# Nanobody mutations against a DUF2384 domain-containing protein

Target, a DUF2384 domain-containing protein from Oxalobacteraceae: MTSATASKIPLPELESAIETLAIQVFKMVQESGNPAGFDASSWVRHWIHLPLPALGGKTPASYLSSSEGRRFISNVLAMTQSGAYA

Starting nanobody, numbered sequentially: DVQLVESGGGSVQAGGSLRLSCAASGRTKFILNMAWFRQAPGKEREFVVAIKRNSGSTSYADSVKGRFTISVDNAKDTVYLQMNSLKPEDTAVYYCAAGEGWGVGEEWFQYWGLGTQVTVSS

Computed backbone of the complex, before any changes:
Amino acid sequence: MTSATASKIPLPELESAIETLAIQVFKMVQESGNPAGFDASSWVRHWIHLPLPALGGKTPASYLSSSEGRRFISNVLAMTQSGAYA
Amino acid sequence: DVQLVESGGGSVQAGGSLRLSCAASGRTKFILNMAWFRQAPGKEREFVVAIKRNSGSTSYADSVKGRFTISVDNAKDTVYLQMNSLKPEDTAVYYCAAGEGWGVGEEWFQYWGLGTQVTVSS
Repeated sequence: MTSATASKIPLPELESAIETLAIQVFKMVQESGNPAGFDASSWVRHWIHLPLPALGGKTPASYLSSSEGRRFISNVLAMTQSGAYA
Repeated sequence: DVQLVESGGGSVQAGGSLRLSCAASGRTKFILNMAWFRQAPGKEREFVVAIKRNSGSTSYADSVKGRFTISVDNAKDTVYLQMNSLKPEDTAVYYCAAGEGWGVGEEWFQYWGLGTQVTVSS
């Protein structure tokens, strides 16, 4: 959401969402590979601004304004790691 | 901001081998997954193989298991596809794809090469 209502995400809540996602992503790397040298926070900050075809061209960041959206994005990440070939 | 260039395509007789390369350039440090897809004339593009750069974990389509091997050279940001025991049904344009995540369906790949033709004659 790029409307005026969507821009009301407080910076501390956005930073907390990013931190939570970074913890999740780091665990995903740790569980499935070598975490050495991987900067999960930097990756998340980049990834949330990517338009994703899987999201109809929207960015993950556009979902982070609500707890439901944050949960949705966390589930999206978890689902992609499961290795399910879509 | 990421470009993928395939090479190594060509024509071989059935039973032959080819090695495809895909070089990535640009902002590649966030790419976690690289894959090959292929599309035969008149058919939908289909998944062939993917490799997760961090873990080395691979996924192969059943039709190519045991014949194709993917590998990655992270220092060169390049993936390779060794194709052995080629069959006429492997004839297709092969596309390299890269994604900034773990998803393996087409919808999780943000970057695509222009493709390289592989033709296998009987």

All structures and binding effects here are computed, and only experiments could confirm them.

## Asn54Arg, Glu100Leu, Gly103Asn

Together, Asn54Arg, Glu100Leu and Gly103Asn greatly increased predicted affinity. In CDR2, Arg54 kept a hydrogen bond to the target's Asn34, added one to the Ala36 backbone and packed against Phe38. In CDR3, Leu100 gave up glutamate's bond to target His46 but lay against Trp43, Trp47 and Leu50, a greasy patch that plausibly suits leucine better than a charge. Asn103 bonded to the target backbone at Met79 and Thr80, which glycine had only grazed. This mutant became the template.

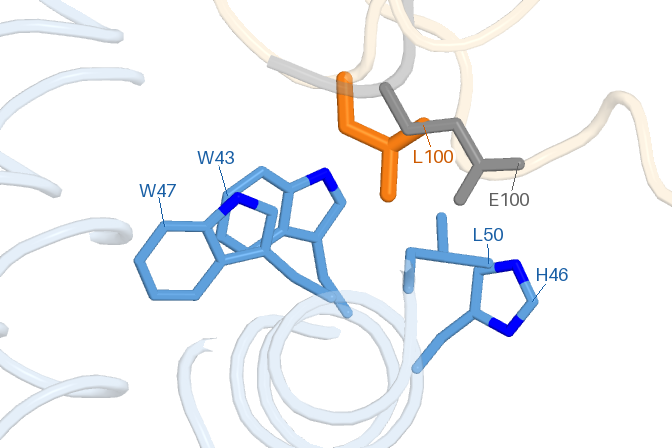
Glu100Leu beside target Trp43, His46, Trp47 and Leu50, with the old side chain gray, the new one orange and target residues blue. Here and below, any dashes link polar atoms that lie close in one sampled model; the discussion ignores those that don't recur across predictions.

## Leu32Val, Gly101Phe, Asn103Thr

The mutant carrying Leu32Val, Gly101Phe and Asn103Thr scored far below the template, with no reliable placement. Binder Leu32 had rested on the target's Trp43, and Asn103 had bonded near Thr80. Shortening either might cost contacts, or phenylalanine might crowd the space by Gly101.

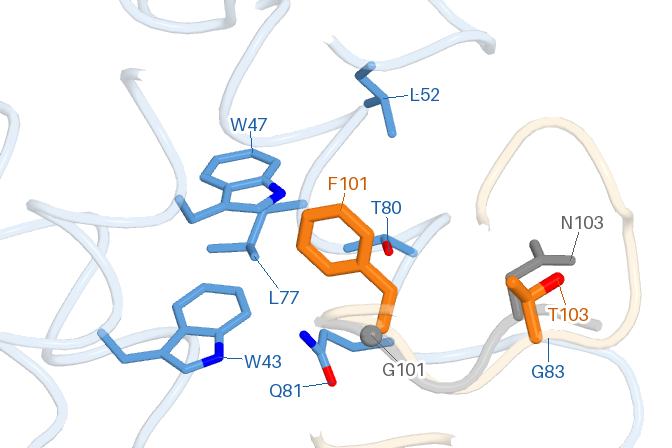
Gly101Phe and Asn103Thr overlaid on the template's pose, near target Trp43, Trp47 and Thr80.

## Arg27Trp, Asn33Leu, Arg54Asn

With Arg27Trp, Asn33Leu and Arg54Asn, the modelled interface deteriorated sharply. Trp27 still packed on the target's His46, but Leu33 lost asparagine's hydrogen bond to target Tyr85. Asn54 only brushed the target loop that arginine had held, suggesting that reach matters there.

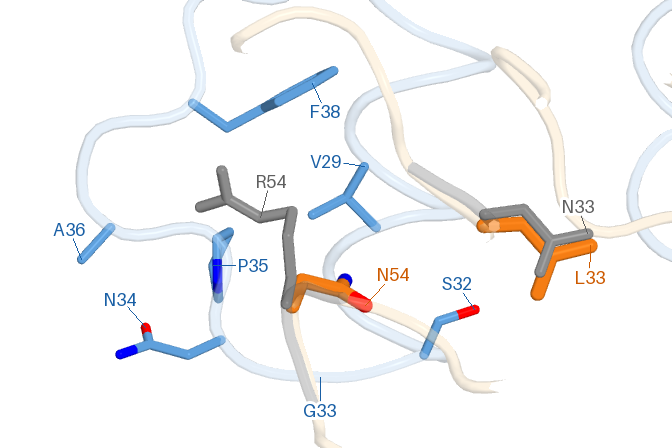
Arg54Asn and Asn33Leu, with target Asn34, Ala36 and Phe38.

## Arg54Thr, Asn103Thr, Val104Gly

The calculation strongly disfavored Arg54Thr, Asn103Thr and Val104Gly, and settled on no dependable pose. The threonines replaced longer side chains that had bonded to the target backbone, while glycine removed the valine lying against target Tyr85. Any of these could have contributed.

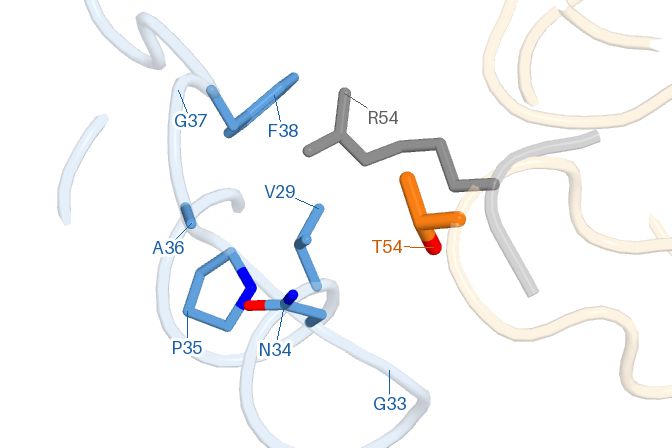
Arg54Thr beside target Asn34, Ala36 and Phe38.

## Arg27Ser, Phe30Leu

Arg27Ser with Phe30Leu ranked much lower. In CDR1, Ser27 lost arginine's contact with the target's His46, and Leu30 kept target Trp43 and His46 but no longer covered Ser42. Binder Leu100 and Asn103 also lost hydrogen bonds, so smaller CDR1 side chains may have unsettled CDR3.

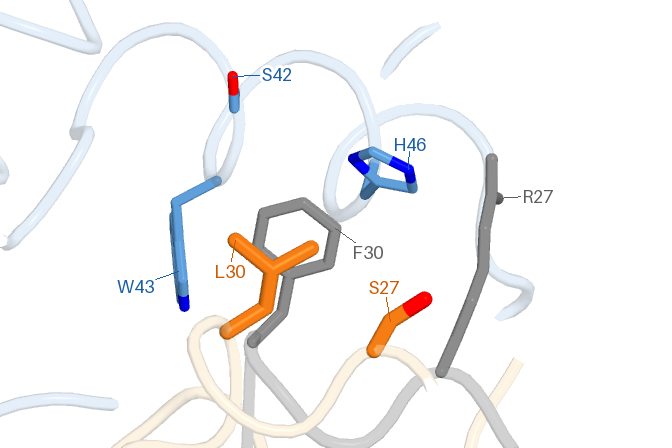
Phe30Leu and Arg27Ser by target Ser42, Trp43 and His46.

## Arg27Lys, Phe30Ile, Ser59Phe

For Arg27Lys, Phe30Ile and Ser59Phe, predicted affinity fell steeply and the pose was uncertain. Lysine preserved the charge next to target His46, but branched isoleucine may fit the target's Ser42, Trp43 and His46 less well than a flat ring. Phenylalanine also added bulk where serine had touched target Tyr85.

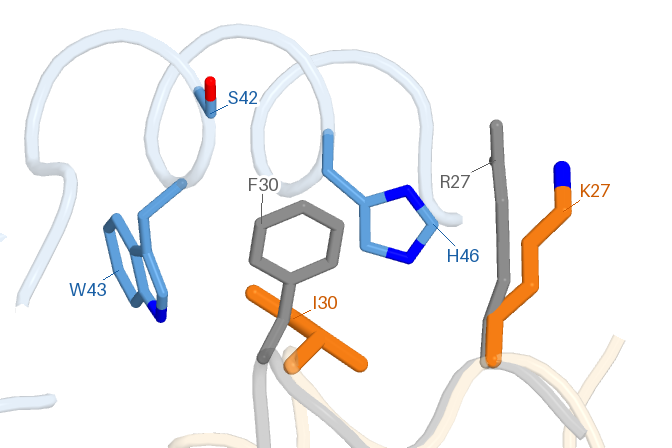
Phe30Ile and Arg27Lys overlaid on the template's pose, by target Ser42, Trp43 and His46.

## Gly101Leu, Trp102Phe

Gly101Leu plus Trp102Phe scored about level with the template, which was retained. Leu101 packed against the target's Trp43, Trp47 and Thr80, where glycine had made little contact. Phe102 kept target Met28 but traded Val29, Ser32 and Gln81 for packing on Thr80 and Tyr85. CDR3 also lost hydrogen bonds, perhaps cancelling the gains.

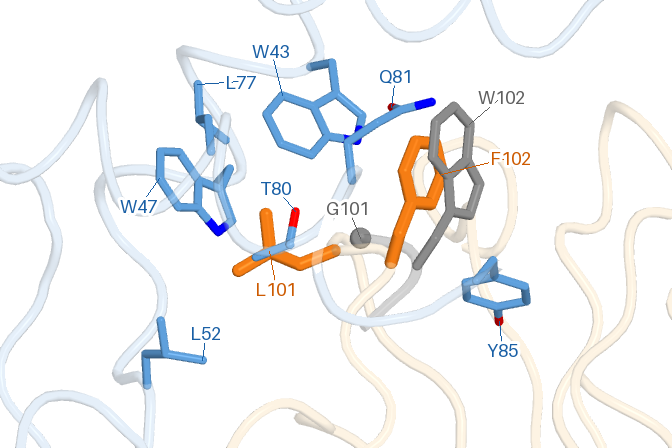
Trp102Phe and Gly101Leu among target Trp43, Trp47, Thr80 and Tyr85.

## Phe30Tyr, Gly105Leu

Phe30Tyr and Gly105Leu left the ranking essentially unchanged, and neither was kept at this stage. Tyr30 preserved the ring's contacts and added a hydrogen bond to the target's Ser42. Binder position 105 made no lasting contact with either side chain.

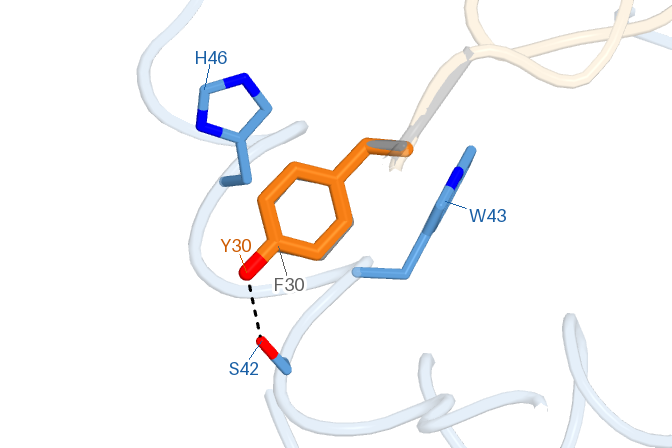
Phe30Tyr against target Ser42, Trp43 and His46.

## Asn33Leu, Trp102Phe

The calculation favored Asn33Leu with Trp102Phe, and this pair entered the template. Phe102 reproduced tryptophan's packing on the target's Met28, Val29, Ser32 and Gln81 and its backbone bond to Thr80, so a smaller ring apparently sufficed. Leu33 lost the bond to target Tyr85, while binder Gln110 picked up target Leu50. These contacts do not clearly explain the gain.

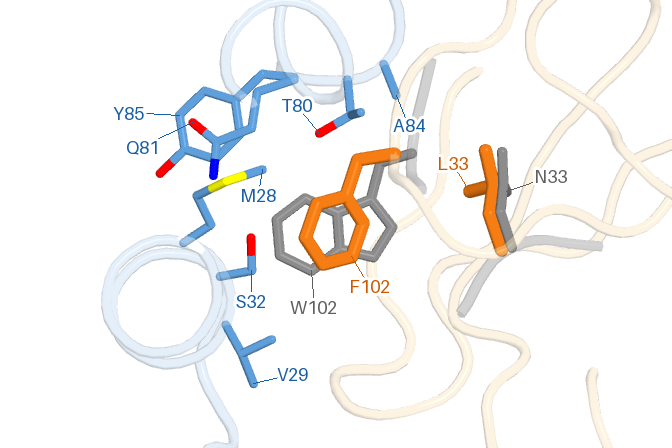
Trp102Phe and Asn33Leu, with target Met28, Val29, Thr80 and Tyr85.

## Leu32Arg, Gly101Asp, Phe102Leu

Leu32Arg, Gly101Asp and Phe102Leu scored far below the new template and yielded no trustworthy pose. Binder positions 32 and 101 had both faced the target's Trp43, where burying charges would probably be costly. Leu102 also removed the ring that had covered target Met28 and Val29.

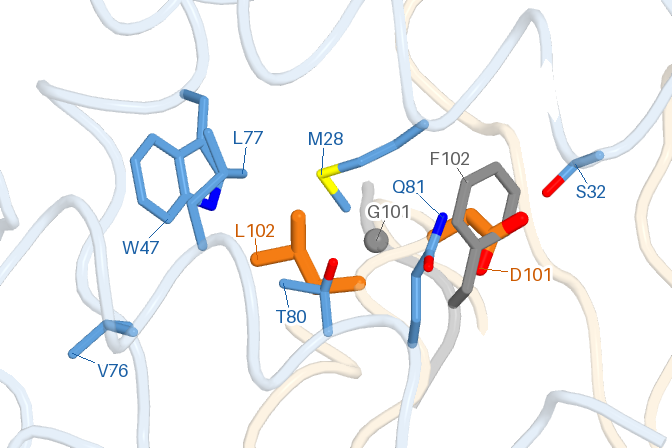
Phe102Leu and Gly101Asp overlaid on the template's pose, near target Met28, Trp47 and Thr80.

## Leu32Ile, Gly101Gln, Phe102Val

Predicted affinity also decreased heavily with Leu32Ile, Gly101Gln and Phe102Val, whose placement was unresolved. Isoleucine changed the shape facing target Trp43, and glutamine brought a polar group to the same neighborhood. Valine may have been too short to replace Phe102 against the target's Met28.

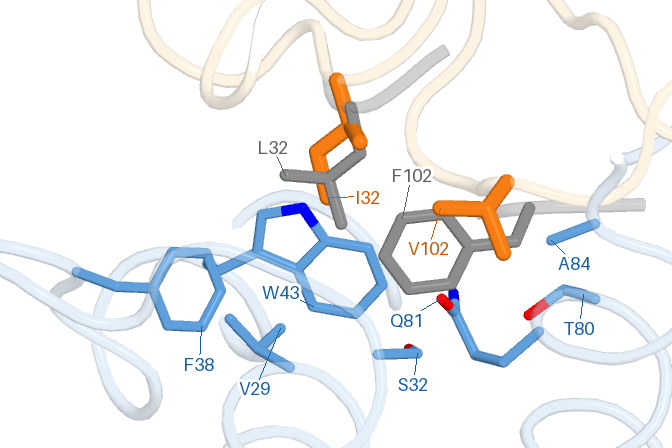
Phe102Val and Leu32Ile near target Val29, Trp43 and Thr80.

## Ser59Met, Gly101Leu, Trp108His

The combination of Ser59Met, Gly101Leu and Trp108His ranked far lower. Met59 gained the target's Tyr85, and Leu101 again met Trp43, Trp47 and Thr80. However, Trp108 had spanned target Leu52, Ala54, Val76, Met79 and Thr80, whereas the smaller, more polar histidine only grazed Ala54. Uncovering that largely hydrophobic surface was the likeliest cause.

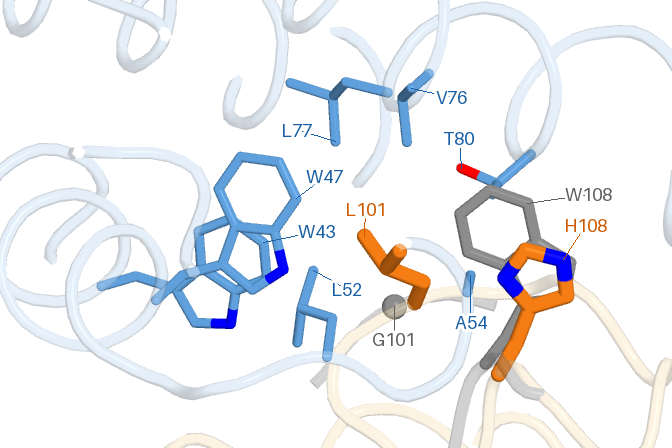
Trp108His and Gly101Leu amid target Trp47, Leu52, Ala54 and Val76.

## Ser59Leu, Phe102Ile, Tyr111Thr

Under Ser59Leu, Phe102Ile and Tyr111Thr, the modelled interface deteriorated markedly. Ile102 kept the backbone bond to the target's Thr80 but lost Met28, Val29 and Ser32, again suggesting a preference for a ring. Leu59 newly touched target Ala86, while Thr111 lost tyrosine's faint contact with target His46 and Leu50.

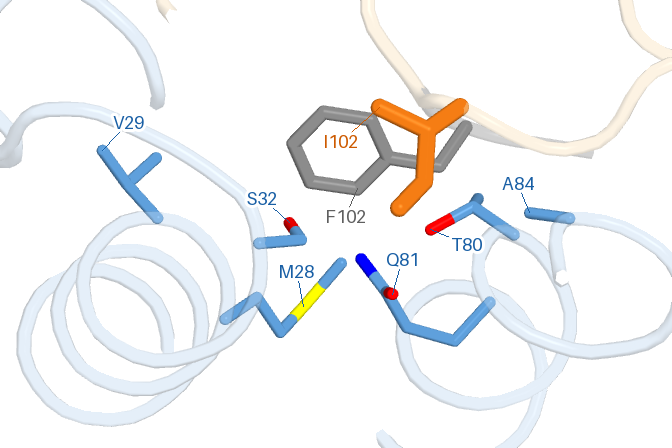
Phe102Ile near target Met28, Val29, Ser32 and Thr80.

## Lys52Ile, Glu107Arg, Tyr111Phe

Lys52Ile, Glu107Arg and Tyr111Phe were heavily disfavored by the calculation, leaving the pose in doubt. Binder Lys52 and Tyr111 had been marginal contacts, whereas Glu107 had packed on the target's Pro53 and Ala54. Its hydrogen bond there used only backbone atoms, so the contacts do not show whether reversing the charge mattered.

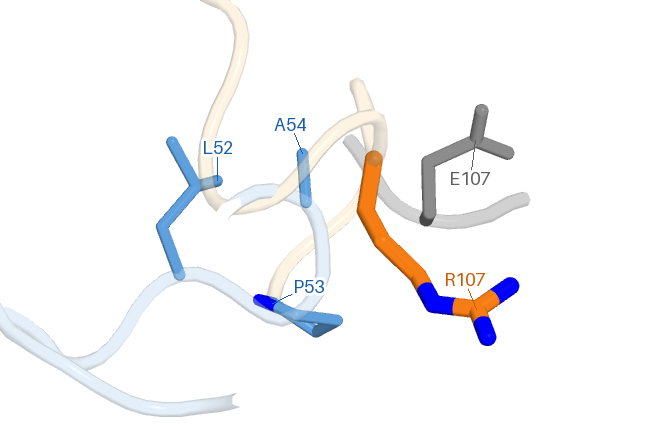
Glu107Arg overlaid on the template's pose, beside target Leu52, Pro53 and Ala54.

## Ser55His, Trp108Ile

Ser55His with Trp108Ile scored well below the template and could not be placed with confidence. Histidine replaced a small side chain bonded to the backbone of target Ser32. Isoleucine, although hydrophobic, probably could not span the target surface from Leu52 to Met79 as tryptophan had.

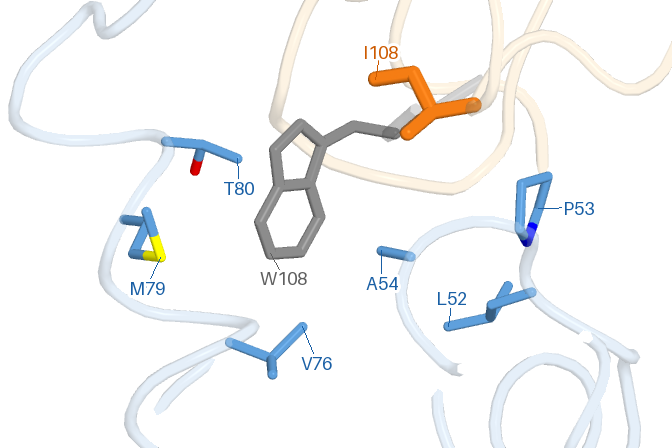
Trp108Ile facing target Leu52, Ala54, Val76 and Met79.

## Phe30Tyr, Gly101Leu

Combining Phe30Tyr and Gly101Leu increased predicted affinity, and both were carried forward. Tyr30 added its hydrogen bond to the target's Ser42, and Leu101 filled space against Trp43, Trp47 and Thr80. Binder Asn103 gained a bond to target Thr80, although other CDR3 bonds were lost. Each mutation had appeared earlier in a neutral pair, so the benefit seems to depend on context.

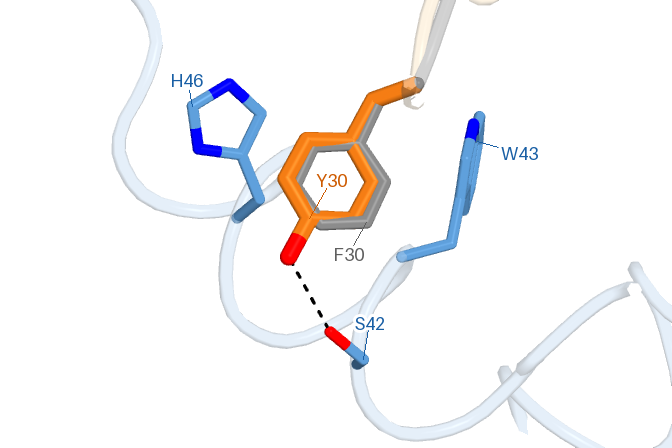
Phe30Tyr beside target Ser42, Trp43 and His46.

## Phe102Tyr, Trp108Leu

The Phe102Tyr and Trp108Leu mutant ranked far lower, with no convincing pose. Tyrosine added a hydroxyl where phenylalanine had packed on the target's Met28, Ser32 and Thr80. Leucine shrank the side chain covering target Leu52, Ala54, Val76 and Met79, echoing the other Trp108 replacements, though none was tested alone.

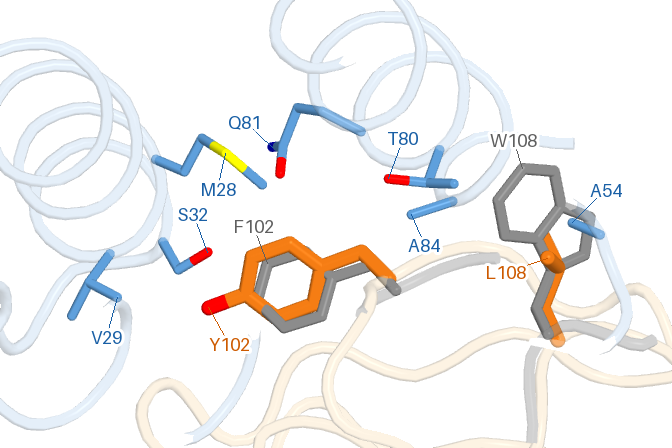
Phe102Tyr and Trp108Leu near target Met28, Ala54 and Thr80.

## The final design and what the predictions favor

The best design combined Phe30Tyr, Asn33Leu, Asn54Arg, Glu100Leu, Gly101Leu, Trp102Phe and Gly103Asn. It ranked far above the start, with a confidently modelled interface.

Final sequence: DVQLVESGGGSVQAGGSLRLSCAASGRTKYILLMAWFRQAPGKEREFVVAIKRRSGSTSYADSVKGRFTISVDNAKDTVYLQMNSLKPEDTAVYYCAAGLLFNVGEEWFQYWGLGTQVTVSS

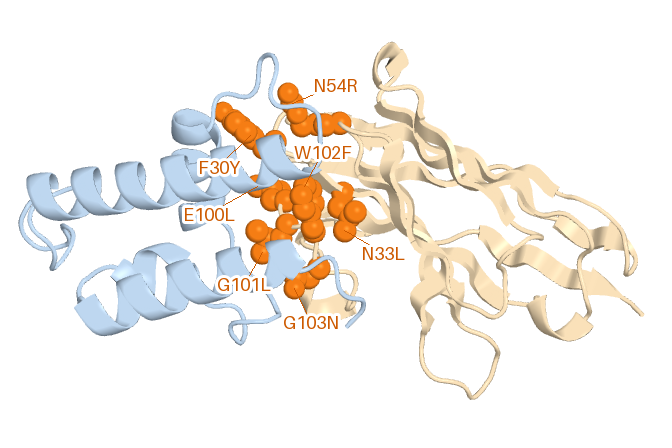
The final complex, with the target pale blue, the binder pale orange and the changed side chains as orange spheres.

The predictions favor a hydrophobic CDR3 on this target's helices. That means leucines at binder positions 100 and 101 against the target's Trp43 and Trp47, phenylalanine or tryptophan at 102 against Met28, and tryptophan at 108 over Leu52, Ala54, Val76 and Met79. In CDR1, they favor leucine at 32 on target Trp43 and an aromatic ring at 30, where tyrosine can also bond to target Ser42.

Around that core, they favor hydrogen bonding: a long Arg54 reaching the target's Asn34 and Ala36, a small Ser55 by target Ser32, and Asn103 at target Thr80.

The changes to avoid are shrinking Trp108, losing the ring at 30 or 102, shortening Arg54, and putting charged or polar side chains at 32 or 101. These warnings are inferences, since every mutant changed several positions together.